Replacements in a nanobody against a bacterial bAvd-like domain protein

The target is a bAvd-like domain-containing protein from bacteria, and the chain shown may be only one domain of it. The binder is a nanobody of 125 residues, and both chains are numbered sequentially from their first residue. Everything here, structures and binding outcomes alike, is computed; nothing has been measured.

Target sequence: MAKYEHLPIYRSAFEYLIYCENTVKGFSRYHKYTHGSDLRNTAREMVKLIIRANNSRIKTSVLEDLRICLEESKLILRICKELKAFKNFQSFEIAINQVTNISRQAEGWLKSMRQKESGPNSVCVGVGRT

Starting design: QVQLVESGGGLVQAGGSLRLSCAASGRTDDINGMGWFRQAPGKEREFVAAIFLLGGQTYYADSVKGRFTISRDNAKNTVYLQMNSLKPEDTAVYYCAAKLDPTGNIIKPENYDYWGQGTQVTVSS

Predicted complex (target, then binder):
């Protein structure tokens, strides 16, 4: 519990997961078990990917999977909006703002990892003999 | 490189208030978190408060919750620590710190990449 609570992206993604779980309760029966199920599953996968990235030595590929997961979540949110699965526009707006915030964090993390990876490898690549 | 400049420390009576400021300059676009740590004589450096700049999440040590408030001025790359209801045990050197990793544990000092010089806060009985 304390292991992840001070990790900002985890806190953001967990809040989004709980928001999705509660919001989908209010979907019509048809939407709940179609796009609502996809929304909940994608939110759960997002949290899993964050945990995996936190625990992995090689984070870049996991973070790229997280990026894809976030784009899929945004797509599903837009589908739900167009089908009027949300109670109102504000419910959609809250969700898309949360996912957008998580995406900004994921992009910053990926940028940070790319900078660290190029440092050591750049030094090694720079030692050439012809 | 990032430079952090702290201000607002001083001497205050118990029950009083102080406001610390930390202005960041240089390559600030990569900063994802800013925080305050403190070190009292004979004690280890401890976490006080932090703000995660994407979304504005705030974090507080249990010892300061309800008394201290961290905030930021987006336009000036400055964070503030409003310290109310100050106690003698709050006496310490307060350090501002900035972190680049957006997802590292925000209460751990080893996850902060840049540090200020520290400012003394002294709370008299």
């Amino acid at each position: 519990m304390a292991k992840y609570e001070h990790l900002p992206i985890y806190r953001s993604a967990f809040e989004y997961l709980i928001y999705c779980e509660n919001t989908v309760k209010g979907f019509s029966r048809y939407h709940k078990y179609t796009h609502g199920s996809d929304l909940r599953n994608t939110a759960r996968e997002m949290v899993k990917l964050i945990i995996r990235a936190n625990n992995s030595r090689i984070k870049t590929s996991v973070l790229e999977d997280l990026r894809i997961c976030l784009e899929e979540s945004k797509l599903i949110l837009r589908i739900c909006k167009e089908l009027k699965a949300f109670k109102n526009f504000q419910s959609f707006e809250i969700a898309i703002n949360q996912v957008t915030n998580i995406s900004r964090q994921a992009e910053g993390w990926l940028k940070s990892m790319r900078q660290k990876e190029s440092g050591p490898n750049s030094v090694c690549v720079g030692v050439g003999r012809t | 490189q990032v430079q952090l400049v702290e201000s607002g420390g001083g001497l205050v009576q118990a029950g009083g208030s102080l406001r610390l400021s930390c202005a960041a300059s240089g390559r600030t676009d990569d900063i994802n978190g800013m925080g305050w740590f403190r070190q009292a004589p004979g004690k280890e450096r401890e976490f006080v408060a932090a703000i995660f700049l994407l979304g504005g999440q705030t974090y507080y040590a249990d010892s300061v919750k309800g008394r201290f408030t961290i905030s930021r001025d987006n336009a000036k790359n400055t964070v503030y620590l409003q310290m109310n209801s100050l106690k003698p045990e709050d006496t310490a050197v307060y350090y501002c710190a900035a972190k680049l990793d957006p997802t590292g544990n925000i209460i751990k000092p080893e996850n902060y990449d840049y540090w200020g010089q520290g400012t003394q806060v002294t709370v008299s009985s």

In the starting model, the second and third CDR loops (CDR2 and CDR3) hold a mostly helical face of the target. From CDR2, Phe52 rests against target Pro8 and Gln105, and Leu54 against target Arg104 and Gln105. Gln57 hydrogen-bonds to the Pro8 backbone and to Ser12, Thr58 uses its backbone to hydrogen-bond Arg11, and Tyr59 covers His6 and Arg11. From CDR3, Pro102 and Thr103 meet the end of the site around target Trp109, while Ile106 and Ile107 sit at His6, Ile106 through a backbone-to-backbone hydrogen bond. In CDR1, Asp30 forms a salt bridge with target Lys111.

Trial 1. The single replacement is Gly104 to Leu, in CDR3. It ranks far worse in the predictions, so the starting design remains the best design so far. Gly104 has only light contact with target His6, Leu7 and Pro8, and the model finds no reliable placement for the leucine. Glycine has no side chain, so a likely reason is that leucine's bulk does not fit where the loop runs this close to the target.

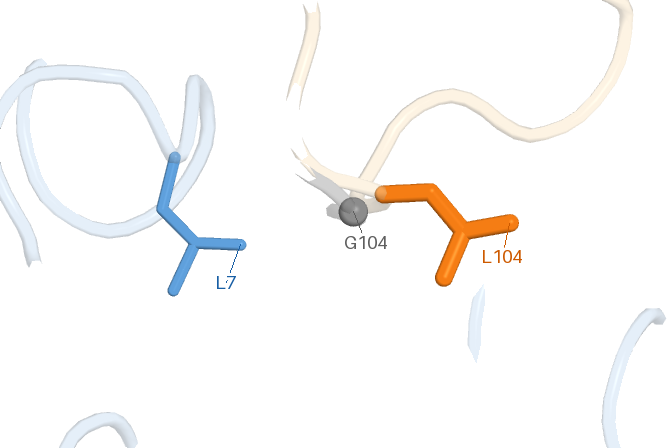
Gly104 to Leu beside target Leu7, with the old side chain in gray, the new one in orange and the target in blue. Only one of the repeated predictions is pictured each time, with dashes for its possible hydrogen bonds; the description keeps to bonds found in a majority of the models.

Trial 2. Two replacements are made together: Phe52 to Asp in CDR2 and Thr103 to Leu in CDR3. The pair is predicted to impair binding severely, and neither is kept. Phe52 lies on target Pro8 and Gln105, and Thr103 on Ile9 and Trp109; neither new side chain is placed with confidence. Leucine is larger than threonine and may crowd the Trp109 contact, but the two changes cannot be separated.

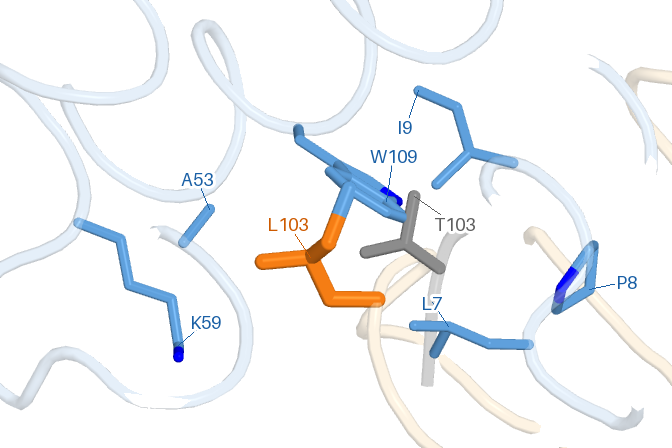
Thr103 to Leu among target residues Leu7, Pro8, Ile9, Ala53, Lys59 and Trp109.

Trial 3. Here Phe52 to Ile and Leu54 to Met in CDR2 are combined with Thr103 to Ser in CDR3. The set ranks worse by prediction, and the best design so far does not change. Before the change, Phe52 touches target Pro8 and Gln105, Leu54 touches Arg104 and Gln105, and Thr103 touches Ile9 and Trp109. None of the three substitutes settles into a dependable position. Serine lacks threonine's methyl group, so it may offer Trp109 less nonpolar surface; the share of each change is unknown.

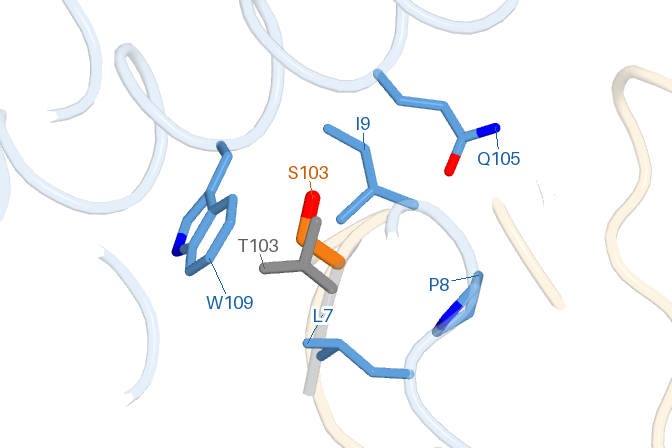
Thr103 to Ser with target Leu7, Pro8, Ile9, Gln105 and Trp109.

Trial 4. Phe52 to His, Thr103 to Leu and Ile107 to Arg are tried as a set, the first in CDR2 and the others in CDR3. Predicted binding is much poorer, and all three are dropped. The side chains being replaced contact target Pro8 and Gln105, Ile9 and Trp109, and His6, respectively, and the model is unsure where any of the new ones go. One possible contributor is the arginine, which puts a positive charge where nonpolar Ile107 had rested on His6.

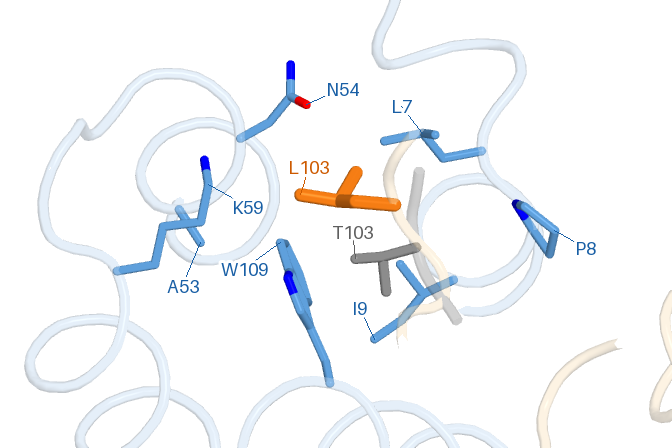
Thr103 to Leu with target Leu7, Pro8, Ile9, Ala53, Asn54, Lys59 and Trp109.

Trial 5. The replacements are Gly55 to Asn in CDR2, with Pro102 to Tyr and Ile107 to Phe in CDR3. Together they rank far worse in the predictions, leaving the best design so far as it was. Gly55 lightly meets target Asn101, Pro102 lies against Gly108 and Trp109, and Ile107 against His6. The model gives no trustworthy position for any of the three new side chains. Tyrosine is much larger than proline and may be too big for the space beside Gly108 and Trp109, though the other two changes could matter as much.

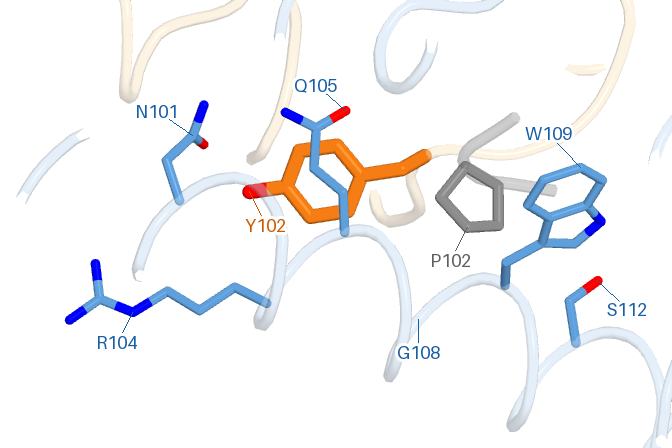
Pro102 to Tyr with target Asn101, Arg104, Gln105, Gly108, Trp109 and Ser112.

Trial 6. Ile107 to Gly, in CDR3, is tested alone. It is predicted to impair binding, and isoleucine stays. Ile107 rests on target His6; glycine has no side chain to do so, and its own placement is uncertain. Because nothing else changes, the result suggests that a side chain at this position contributes to the predicted binding, probably through that contact.

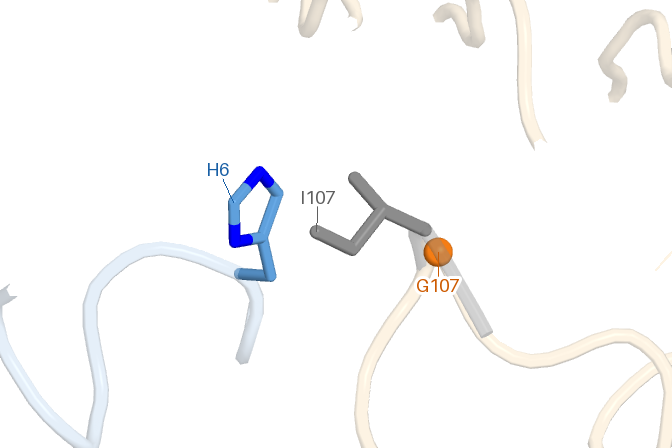
Ile107 to Gly at target His6.

Trial 7. Pro102 to Met, in CDR3, is also a lone replacement. It ranks better in the predictions and becomes the best design so far, so Met102 is carried forward. Proline had lain on target Gly108 and Trp109, whereas methionine makes only light contact with Arg104 and Gln105. Elsewhere, Leu54 now also reaches target Asn101. Methionine is longer and more flexible than proline, which may ease the loop's fit, but the contacts at position 102 do not by themselves explain the gain.

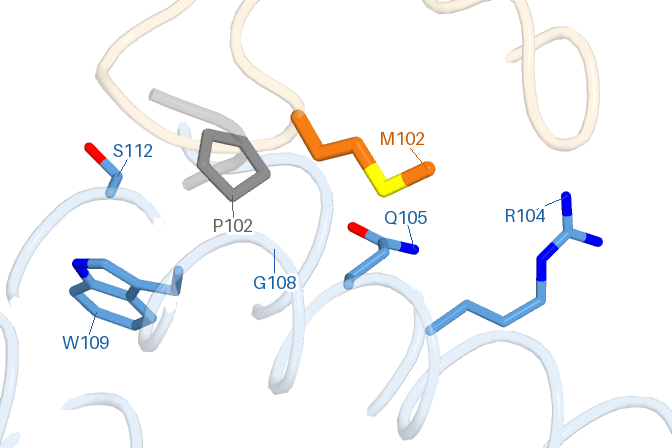
Pro102 to Met with target Arg104, Gln105, Gly108, Trp109 and Ser112.

Trial 8. Gly55 to Ala in CDR2 is paired with Asn105 to Thr in CDR3. The pair is predicted to weaken binding greatly and is not kept. Gly55 just meets target Asn101, while Asn105 lies against His6; the model cannot place either substitute reliably. Even alanine's single added carbon may be awkward if the backbone at position 55 sits close to the target, but the loss could equally come from position 105.

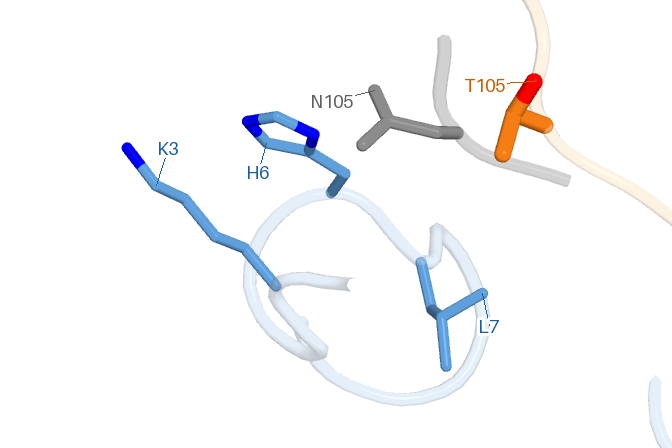
Asn105 to Thr with target Lys3, His6 and Leu7.

Trial 9. This set joins Leu54 to His in CDR2 with Gly104 to Ala and Ile106 to Leu in CDR3. It ranks far worse by prediction, and the best design so far stands. Leu54 covers target Asn101 and Arg104, Gly104 is lightly in touch with His6, Leu7 and Pro8, and Ile106 shares a backbone-to-backbone hydrogen bond with His6. No new residue has a secure modelled position. Any side chain at 104 may be unwelcome, since leucine alone there also ranks far worse, but this set does not isolate alanine's effect.

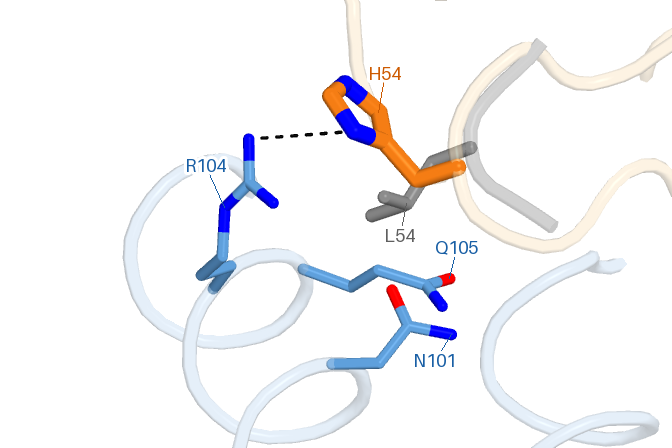
Leu54 to His with target Asn101, Arg104 and Gln105.

Trial 10. Tyr59 to Phe, in CDR2, and Ile107 to Trp, in CDR3, are made together. Binding is predicted to suffer badly, and both original residues remain. Tyr59 lies over target His6 and Arg11, and Ile107 also rests on His6; the positions of the new rings are not predicted with confidence. Phenylalanine differs from tyrosine only by a missing hydroxyl, while tryptophan is far bulkier than isoleucine and may crowd His6. Which change does the damage is not known.

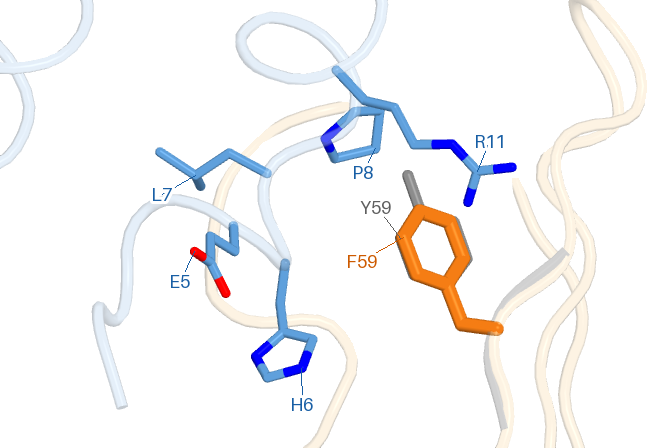
Tyr59 to Phe, laid onto the earlier design's pose, with target Glu5, His6, Leu7, Pro8 and Arg11.

Trial 11. Phe52 to Asn in CDR2 is combined with Thr103 to Val in CDR3. The pair is predicted to improve binding, and both replacements enter the best design so far. Asn52 touches target Pro8, Ser12 and Gln105 only lightly, where Phe52 had lain firmly on Pro8 and Gln105. Val103 keeps the contact with Trp109. Gln57 gives up its hydrogen bonds to Ser12 and the Pro8 backbone for one to Glu15, while Met102 gains contact with Pro8 and Ile106 with His6. Valine is about threonine's size but less polar, which may suit Trp109; how much each replacement adds is unresolved.

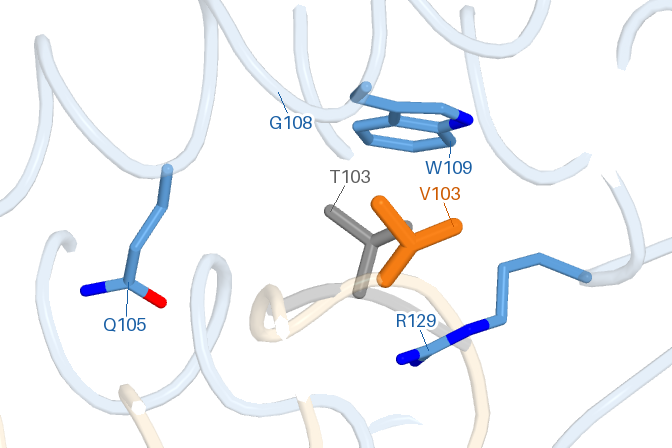
Thr103 to Val with target Gln105, Gly108, Trp109 and Arg129.

Trial 12. Leu54 to Tyr in CDR2 and Asn105 to Gly in CDR3 are tried together. They rank far worse in the predictions, and neither is adopted. Leu54 lies on target Asn101, Arg104 and Gln105 and hydrogen-bonds to Asn101 through its backbone; Asn105 has slight contact with Ala2, Lys3 and His6. Both substitutes are left without a firm modelled position. Glycine removes the side chain at 105 altogether, which may cost contact there, though the larger ring at 54 could be just as harmful.

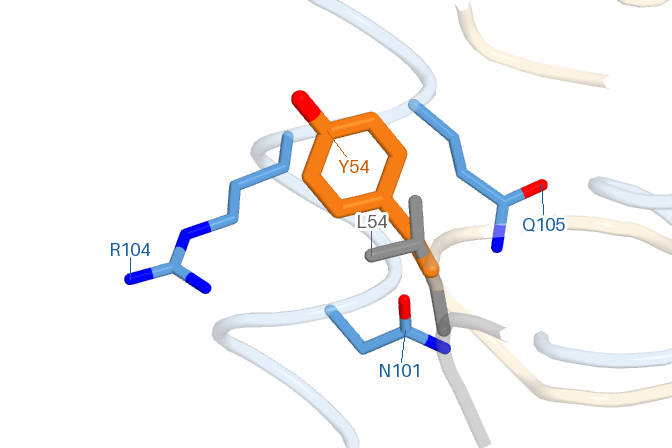
Leu54 to Tyr with target Asn101, Arg104 and Gln105.

Trial 13. The replacements are Gln57 to Asn in CDR2, and Met102 to Pro and Asn111 to Tyr in CDR3. As a set they are predicted to impair binding severely, so the best design so far is unchanged. Gln57 lies against target Arg11 and hydrogen-bonds to Glu15, Met102 covers Pro8 and Gln105, and Asn111 comes near Arg129. The model commits to no position for the new residues. Asparagine is one carbon shorter than glutamine and may not reach Glu15, but three changes at once leave the cause open.

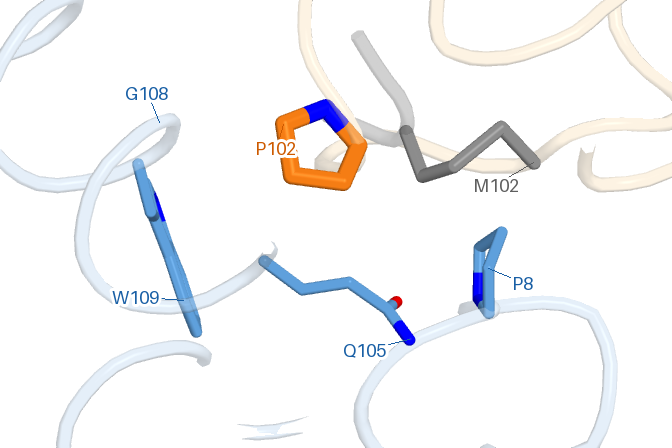
Met102 to Pro with target Pro8, Gln105, Gly108 and Trp109.

Trial 14. Asn52 to Thr in CDR2 goes with Asp113 to Thr in CDR3. The pair ranks far worse by prediction and is set aside. Thr52 lies more firmly on target Pro8 than Asn52 does, and position 113 has no lasting target contact before or after. The whole pose shifts, however: Gln57 exchanges its hydrogen bond to Glu15 for one to Ser12, and Ile106 loses its side-chain contact with His6. These losses may contribute, but the contacts do not fully account for so large a drop.

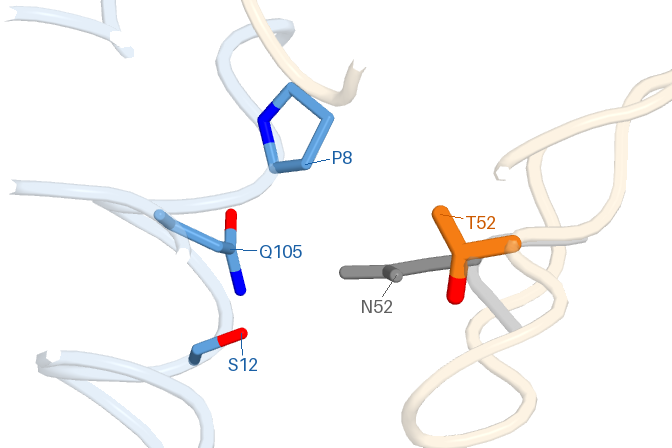
Asn52 to Thr with target Pro8, Ser12 and Gln105.

Trial 15. Gln57 to Val in CDR2 is joined by Asn105 to Asp in CDR3. Predicted binding falls sharply, and glutamine and asparagine both stay. Val57 still touches target Arg11 and Glu15, but its nonpolar side chain cannot replace the hydrogen bond to Glu15, a plausible part of the loss. Asp105 actually gains a hydrogen bond to His6, while Tyr59 loses its contact with that residue. A new hydrogen bond therefore does not rescue the pair.

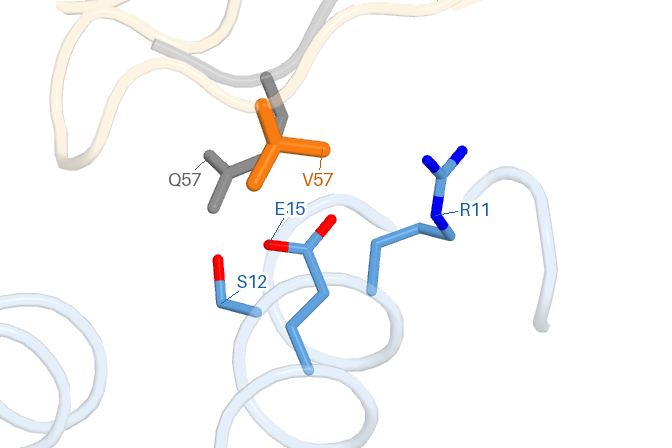
Gln57 to Val with target Arg11, Ser12 and Glu15.

Trial 16. Both replacements are in CDR2: Gly55 to Leu and Tyr59 to Met. The combination is predicted to be far worse for binding, and the best design so far keeps its glycine and tyrosine. Gly55 only grazes target Asn101, and Tyr59 lies on His6 and Arg11. Neither leucine nor methionine is confidently positioned. Leucine's bulk may not fit at 55, but the loss of tyrosine's ring is an equally open explanation.

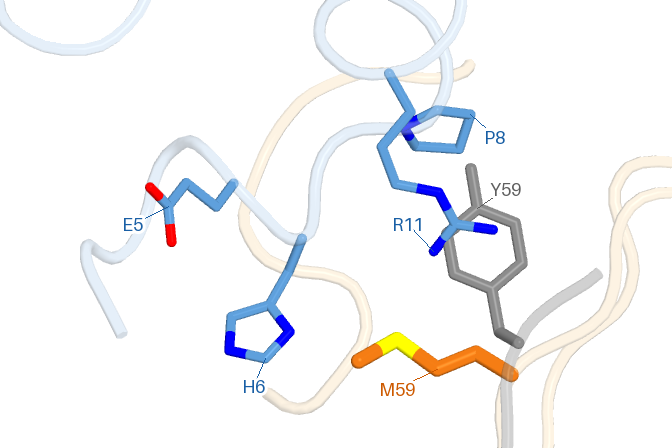
Tyr59 to Met with target Glu5, His6, Pro8 and Arg11.

Trial 17. Three CDR3 replacements are made at once: Leu100 to Gln, Asp101 to Pro and Ile107 to Tyr. The set ranks better in the predictions, and all three are carried into the best design so far. Position 100 has no lasting target contact either way. Pro101 lies against target Gly108, which Asp101 had only approached, and Tyr107 keeps the contact with His6. Asn105 gains a hydrogen bond to His6, while Tyr59 and Ile106 lose side-chain contact with it. Exchanging a charged residue for nonpolar proline may favor the packing on Gly108, but the gain belongs to the set.

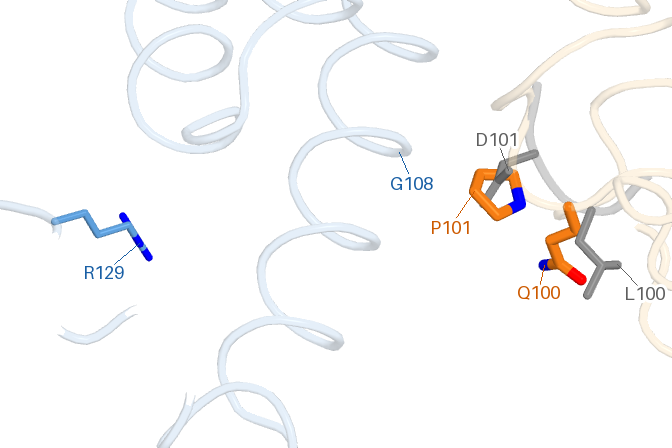
Asp101 to Pro and Leu100 to Gln with target Gly108 and Arg129.

The design from trial 17 is the overall best, and it ranks far better than the starting design in the predictions. It carries Asn52, Gln100, Pro101, Met102, Val103 and Tyr107, and its interface is modelled with confidence.

Final design: QVQLVESGGGLVQAGGSLRLSCAASGRTDDINGMGWFRQAPGKEREFVAAINLLGGQTYYADSVKGRFTISRDNAKNTVYLQMNSLKPEDTAVYYCAAKQPMVGNIYKPENYDYWGQGTQVTVSS

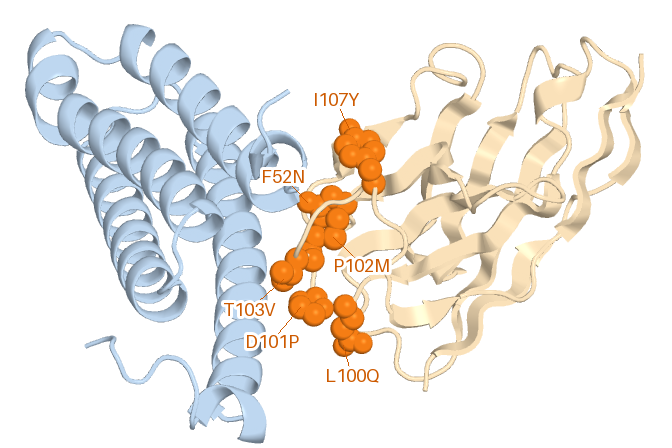
The whole final complex, with the target in pale blue, the binder in pale orange and the side chains that differ from the start as orange spheres.

What this target wants from a binder

The predictions favor a CDR3 that lays modest, mostly nonpolar side chains along target Pro8, Gln105, Gly108 and Trp109. Met102 is the clearest case, since it ranks better than proline on its own. Val103 suits Trp109 in the one improved set that includes it, while leucine and serine there appear only in sets that rank worse. Pro101 against Gly108 is also favored, but only as part of a set.

Around target His6, position 107 needs a side chain: glycine alone ranks worse. Tyrosine belongs to an improved set, whereas arginine, phenylalanine and tryptophan appear only in poor ones, so aromaticity alone is no guarantee. Asn105 is best kept, and so is Ile106 with its backbone hydrogen bond, although no trial tests either position alone.

In CDR2, the predictions favor Gln57, which hydrogen-bonds to Glu15, along with Leu54 on Asn101, Arg104 and Gln105, and Tyr59 on Arg11. Every set that changes one of these ranks worse, always with other changes present. Thr58 adds a backbone hydrogen bond to Arg11. Asn52 is favored over phenylalanine only in company with Val103.

The firmest thing to avoid is bulk at Gly104, where leucine alone ranks far worse. Side chains at Gly55 look risky too, though they were never tried singly. Finally, an added contact is not proof of a better design: Asp105 and Thr52 both touch the target more firmly, yet their sets rank far worse.